# Reshaping a minibinder's interface with RcsC

The target is the sensor histidine kinase RcsC from Burkholderiaceae.

Target sequence, possibly a single domain: MKVLLVDDYRTSTDSLANVACSMGHAVTRAYTGLDALVAASGEGAFELILLDIGLPDINGHELCMRLRASEKYASRRIFSLTADEDVGERFDMSCFDGQLLKPLSLEEFESLLAG

Starting minibinder sequence: SNLSPEERSRELRALYERAESLKQGATDDTLRAVLEAVKPLAKRASELAAESDDPEDHSFRQRTQALVYEVYVELRR

Computed backbone of the complex, before any changes:
Amino acid sequence: MKVLLVDDYRTSTDSLANVACSMGHAVTRAYTGLDALVAASGEGAFELILLDIGLPDINGHELCMRLRASEKYASRRIFSLTADEDVGERFDMSCFDGQLLKPLSLEEFESLLAG
Amino acid sequence: SNLSPEERSRELRALYERAESLKQGATDDTLRAVLEAVKPLAKRASELAAESDDPEDHSFRQRTQALVYEVYVELRR
Repeated sequence: MKVLLVDDYRTSTDSLANVACSMGHAVTRAYTGLDALVAASGEGAFELILLDIGLPDINGHELCMRLRASEKYASRRIFSLTADEDVGERFDMSCFDGQLLKPLSLEEFESLLAG
Repeated sequence: SNLSPEERSRELRALYERAESLKQGATDDTLRAVLEAVKPLAKRASELAAESDDPEDHSFRQRTQALVYEVYVELRR
């Protein structure tokens, strides 16, 4: 599976990417919203995108909206992955296929990658 | 929760330190057993940290889960 992880916390992002790679998936990491947009504009499409709301340059909700505006990602799987349990109370999260809280368990991640 | 905020922070730190010690003591032959030992520590840390707004509490939760990931990756190599 081709996966994009978008999170400014490099250590946790790299660890989660290592888990997905050890399961046999192709993983691209982006540490800013702009890096994520560059990665998403490349050849092919990511089959799964996990993104944090609290990115340093653009809000992850805005990033999701920009991705959904393209035909390429209109129906691709995009989940929020954030430490903020109240994010759904502050933002319209309807552009996401689901909302996940950090830290993501191994079992939760395996389920996402299988599906 | 059953713990005061101070007790919760102490327990979160203790969970991390235990997970770190288990990982540091791991060998190729023990990695699976270590993984199964650190997973419930990270689960407990997540449960405790959910009750807290303290950034340090959340830092210990995240670091404990990162140890689980590290053991898993090493086991799969």

Every structure here is predicted, and every binding outcome is inferred from those structures rather than measured.

## Round 1: S46L

Under S46L, predicted binding to the target is worse. S46, on the binder's second helix, only grazes P103 in a target loop. With leucine there, the binder cannot be placed reliably, perhaps because a branched hydrocarbon suits this spot poorly. Serine stays.

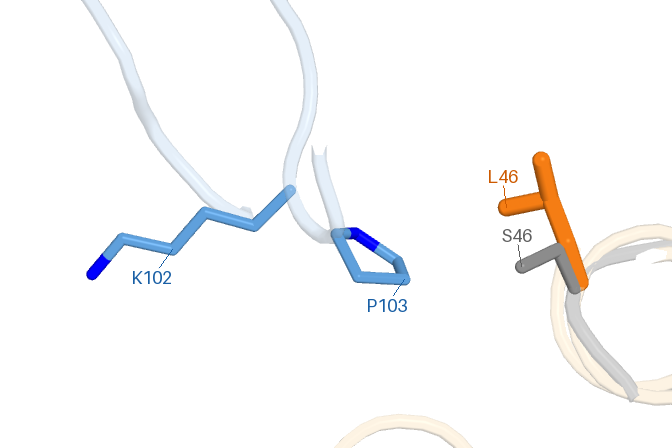
S46L, overlaid on the earlier pose near target K102 and P103, with the old side chain gray, the new one orange and target residues blue. Here and below, any dashes link polar atoms that lie close in one sampled model; the description keeps to bonds found in a majority of the models.

## Round 2: Y69F and Y72W

When Y69F and Y72W are modeled together, the complex is destabilized and its geometry becomes uncertain. Both tyrosines sit on the binder's third helix. Y69 lies against target S15, L16, V19 and L106 and hydrogen-bonds to the L104 backbone, while Y72 covers target V19, M23 and L106. Either the missing hydroxyl or the bulkier ring could be responsible, and neither replacement is kept.

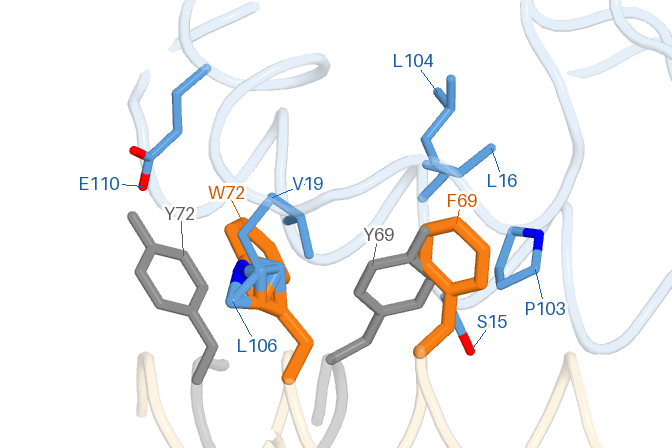
Y69F and Y72W among target S15, L16, V19, P103, L104, L106 and E110.

## Round 3: V73A

V73A is tried, and binding drops, according to the model. On the third helix, V73 rests against target N18 and V19; the alanine variant has no dependable docking position. A lone methyl probably covers too little of this helical surface, and valine remains.

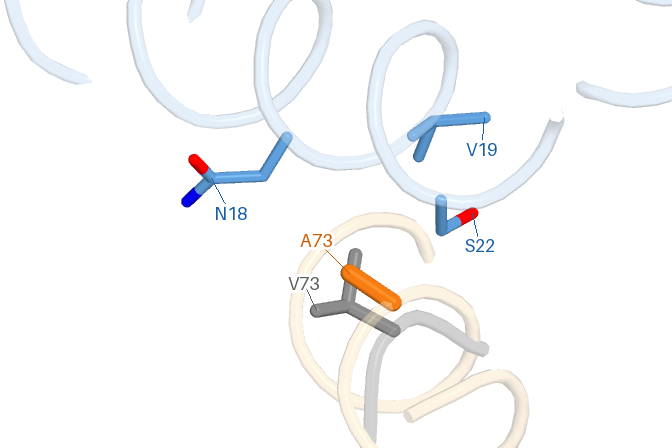
V73A beside target N18, V19 and S22.

## Round 4: V68M

With V68M, the binder is predicted to rank below the best design so far. V68, also on the third helix, meets target L106. Methionine is hydrophobic too, but longer and more flexible, and the variant cannot be docked with confidence. The site may prefer the compact valine, which stays.

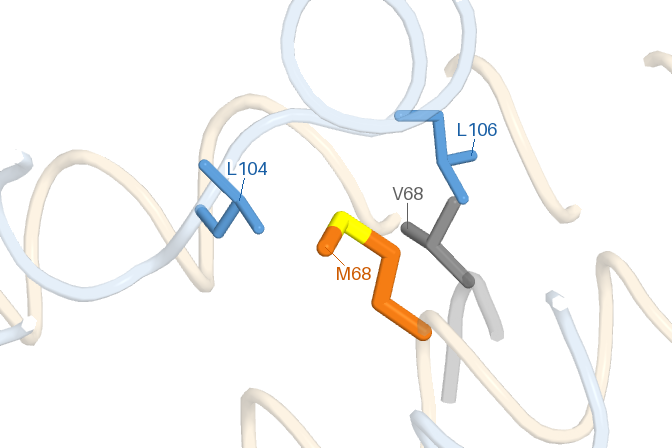
V68M near target L104 and L106.

## Round 5: S46N

The S46N variant is predicted to bind the target better. Where serine just brushed target P103, asparagine contacts target A83 and hydrogen-bonds to the K102 backbone. Its amide plausibly offers reach that serine lacks and polarity that leucine lacks.

The whole binder also shifts. Its A42 meets target P103 as its R61 leaves that proline, its Y69 leaves target V19, and its K39 loses a salt bridge to target E107. Like charges approach, binder E47 near target E85 and binder R61 near target K102, so the gain appears to be a net balance. S46N is carried forward.

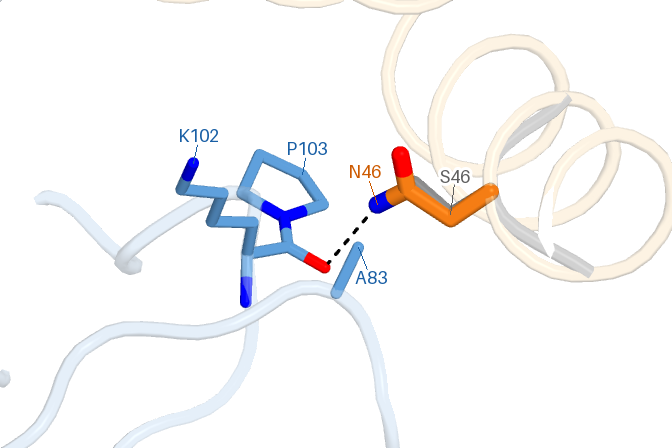
S46N near target A83, K102 and P103, with the old binder overlaid on the new pose.

## Round 6: R63Q

Upon R63Q, the complex is predicted to form about as readily. Neither side chain at this third-helix position holds a steady target contact, which probably explains the indifference. Nearby, binder R61 picks up target Y9, binder Q62 trades a backbone hydrogen bond at target S12 for one at R10, and binder Y69 loses its packing against target L104. The replacement is not kept.

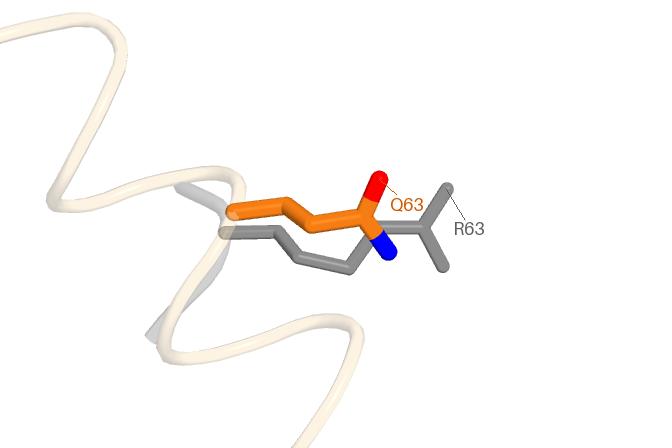
R63Q, with no target residue close enough to be drawn.

## Round 7: A42F and V73H

Under A42F and V73H, predicted binding is far worse, with no trustworthy arrangement of the chains. In the best design so far, A42 on the second helix touches target P103, and V73 touches target N18 and V19. Phenylalanine may crowd the proline, or the larger, polar histidine may fit valine's place poorly. Both are dropped.

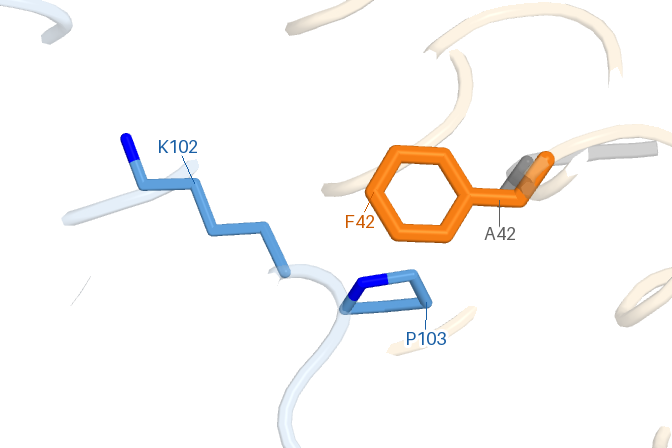
A42F, overlaid on the earlier pose near target K102 and P103.

## Round 8: R76W

When R76W is modeled, the complex is strongly destabilized. R76, at the end of the third helix, hydrogen-bonds to target S22 and lies against M23. The tryptophan variant finds no convincing position, suggesting that a rigid ring cannot stand in for a flexible chain with a polar tip. Arginine stays.

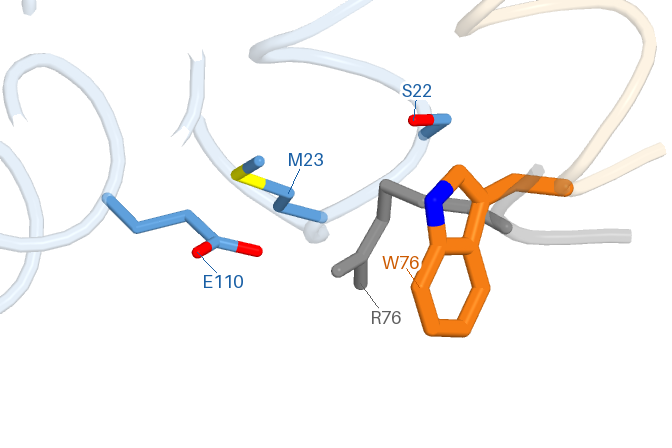
R76W near target S22, M23 and E110.

## Round 9: Y69Q and R76N

Y69Q and R76N are tried together; modeled binding drops sharply, and the binder's placement becomes unreliable. In the best design so far, Y69 contacts target S15, L16, P103 and L104 and bonds to the L104 backbone. Glutamine can hydrogen-bond but lacks the broad ring, while asparagine at 76 may fall short of target S22 and M23. Either could matter, and neither is kept.

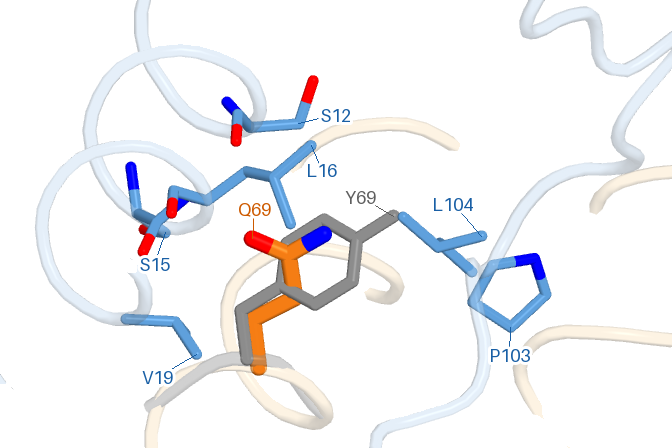
Y69Q, overlaid on the earlier pose among target S12, S15, L16, V19, P103 and L104.

## Round 10: Q62I and Y72P

With Q62I and Y72P, the binder is expected to rank far below the best design so far. Q62, on the third helix, touches target Y9 and bonds to the T11 and S12 backbone, something isoleucine's side chain cannot do. Binder Y72 contacts target V19, S105 and L106 and bonds to the L104 and L106 backbone; proline removes its ring and may distort the helix. No credible complex emerges, and the pair is discarded with its effects unseparated.

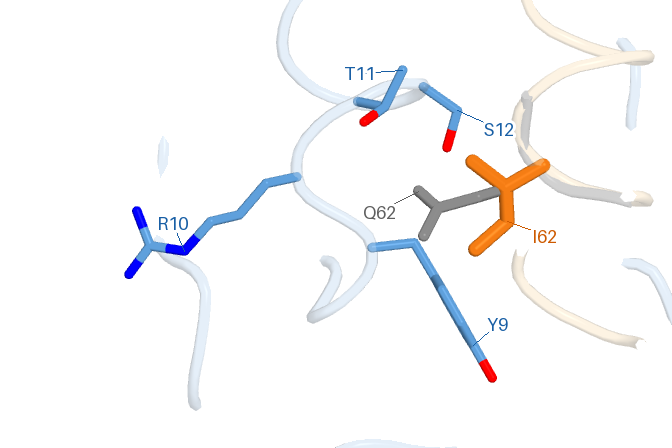
Q62I, overlaid on the earlier pose beside target Y9, R10, T11 and S12.

## Round 11: Y69Q and R76Y

The variant with Y69Q and R76Y is predicted to bind far worse and has no well-defined docking. Binder position 69 again loses the ring spanning the target's helix and loop, while tyrosine replaces the arginine that reached target S22 and M23. Y69Q is a suspect, but it has not been tried alone, and changing R76 by itself was already costly. Both replacements are dropped.

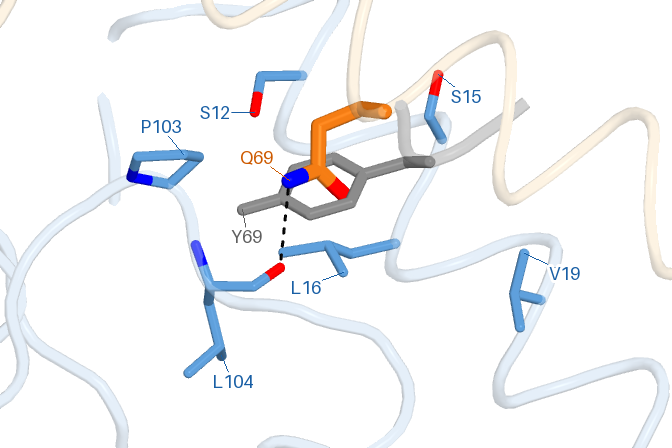
Y69Q among target S12, S15, L16, V19, P103 and L104.

## Round 12: N46A

Upon N46A, the complex is predicted to form less readily, and its arrangement is uncertain. Alanine cannot make asparagine's hydrogen bond to the target K102 backbone and offers less surface to target A83. Together with the leucine result, this suggests a preference for a polar side chain here. N46 stays.

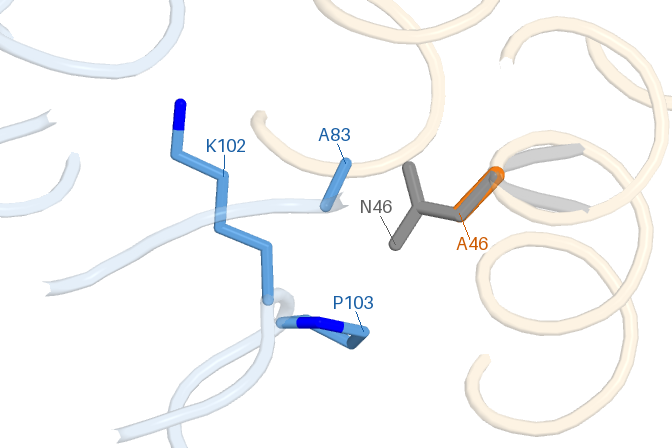
N46A, overlaid on the earlier pose near target A83, K102 and P103.

## Round 13: A66I

Under A66I, predicted binding is far better. A66 on the third helix touches target T11 and S12; isoleucine keeps both and extends to S15. These small polar residues apparently leave room for a larger hydrocarbon to lie along their helix.

The binder shifts again. Its K39 regains the salt bridge to target E107, and its N46 and R61 meet target P103 as its A42 withdraws. N46 gives up target A83 and the bond to K102, so those contacts seem specific to the previous pose. A66I joins S46N in the best design so far.

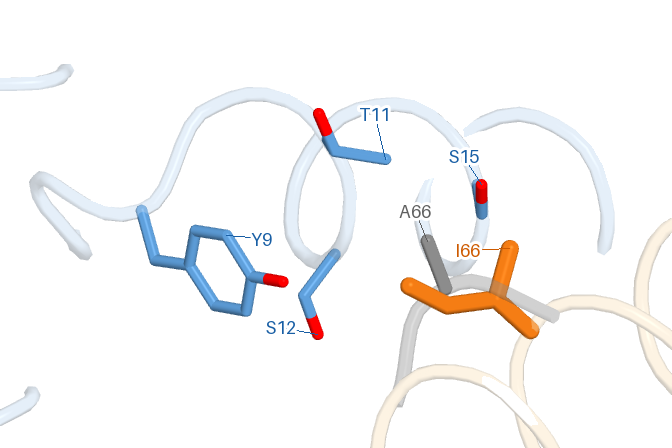
A66I beside target Y9, T11, S12 and S15.

## Round 14: K39R and Q65N

When K39R and Q65N are modeled, the complex is greatly destabilized and the binder has no reliable position. K39 on the second helix pairs with target E107, and Q65 on the third rests on target P103. Arginine keeps the charge with a different shape, and asparagine keeps the amide on a shorter stem, so geometry probably matters at one or both sites. Neither is retained.

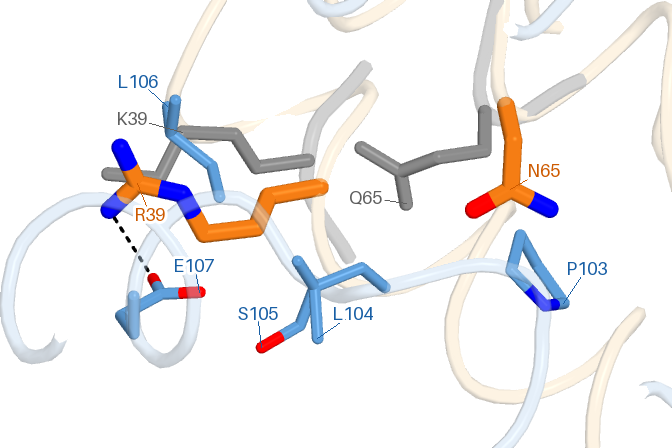
Q65N and K39R along target P103, L104, S105, L106 and E107.

## Round 15: V73A

V73A is tried again, now alongside N46 and I66, and modeled binding drops steeply. Alanine still touches target N18 but loses V19, and binder I66 loses target S15. A new hydrogen bond from binder Y72 to target E110 and contact between binder R76 and target M23 do not compensate. This supports the idea that valine's branches are needed to cover the target helix, and V73 stays.

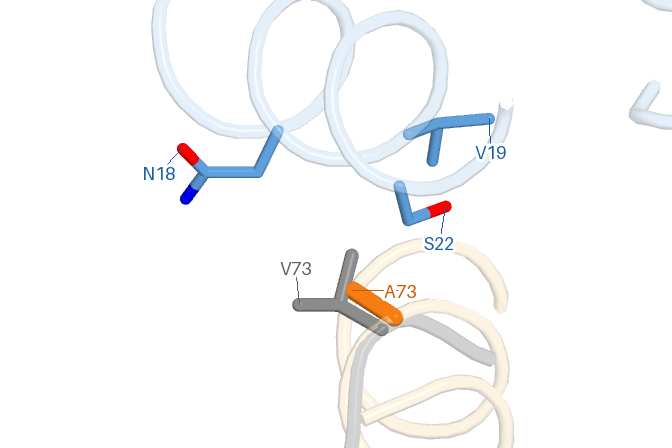
V73A with target N18, V19 and S22.

## Round 16: A50R and Y72R

With A50R and Y72R, the binder is predicted to rank far below the best design so far, and its docking is unresolved. A50 on the second helix only skims target E85, and any attraction arginine might add there does not rescue the pair. Y72R puts a charge where a ring covered hydrophobic target V19, M23 and L106, a plausible though unisolated cause. Both are discarded.

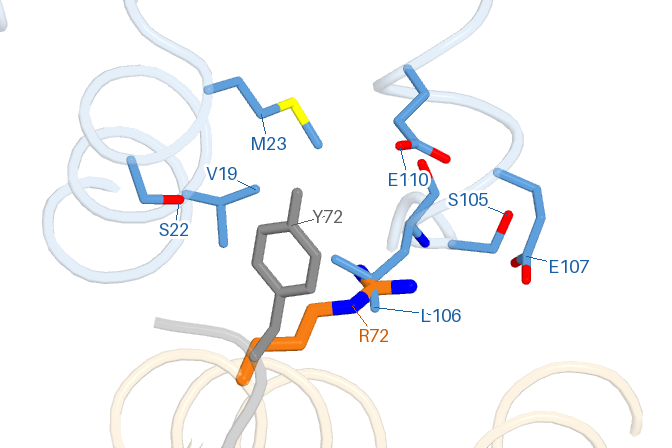
Y72R, overlaid on the earlier pose near target V19, S22, M23, L106 and E110.

## Round 17: R61Q and Q62M

The variant with R61Q and Q62M is predicted to bind better. On the third helix, Q61 keeps arginine's contact with target P103 without the positive charge. Where Q62 met only target Y9, M62 also reaches target S12, K102 and P103, although binder N46 loses that proline. The flexible methionine may fill the space between the target's loops, but the credit cannot be divided. Both replacements are kept.

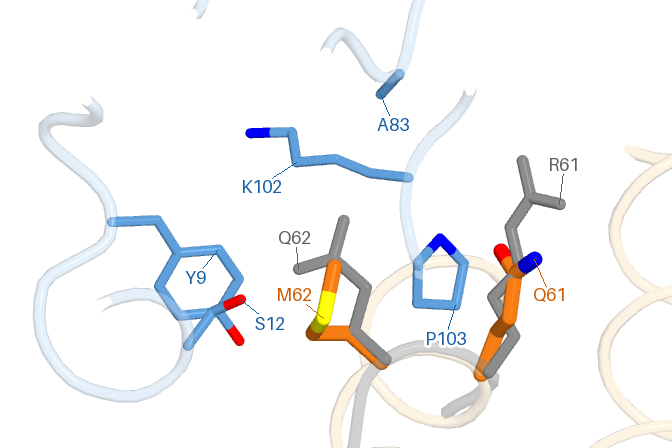
Q62M and R61Q near target Y9, S12, A83, K102 and P103.

## The final design

The best design overall carries S46N, R61Q, Q62M and A66I. It is predicted to bind far better than the starting design, with a confidently modeled interface.

Final sequence: SNLSPEERSRELRALYERAESLKQGATDDTLRAVLEAVKPLAKRANELAAESDDPEDHSFQMRTQILVYEVYVELRR

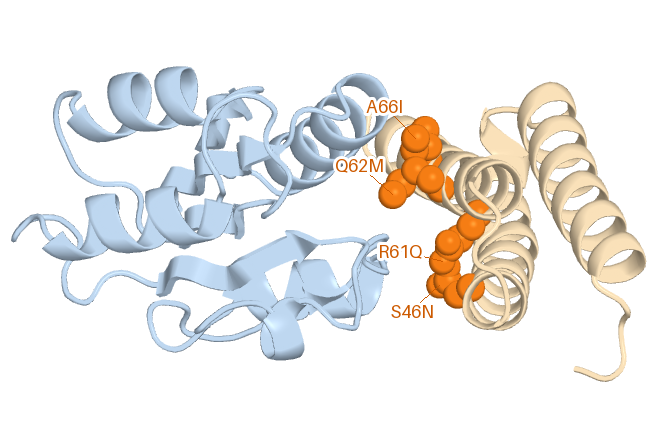
The final complex, with the target pale blue, the binder pale orange and side chains that differ from the start as orange spheres.

## What this target wants

The predictions favor a binder whose third helix spans the target's T11–M23 helical surface and its K102–L106 segment. At the center, binder Y69 and Y72 lay aromatic rings over target V19 and L106, with Y69 also bonding to the target L104 backbone. Compact valines suit binder positions 68 and 73. Larger hydrophobic side chains are favored toward target S12: clearly isoleucine at 66, and possibly methionine at 62, which was only tried with Q61.

Around this center, the models favor long polar side chains: binder K39 for target E107, binder R76 for target S22, and binder Q61 and Q65 against target P103. Asparagine is the best residue tried at binder position 46, although the final contacts do not explain its value.

The predictions argue against shrinking binder V73, lengthening V68, putting leucine or alanine at 46, or placing tryptophan at 76. Replacing either central tyrosine also looks unfavorable, though that evidence comes entirely from paired replacements.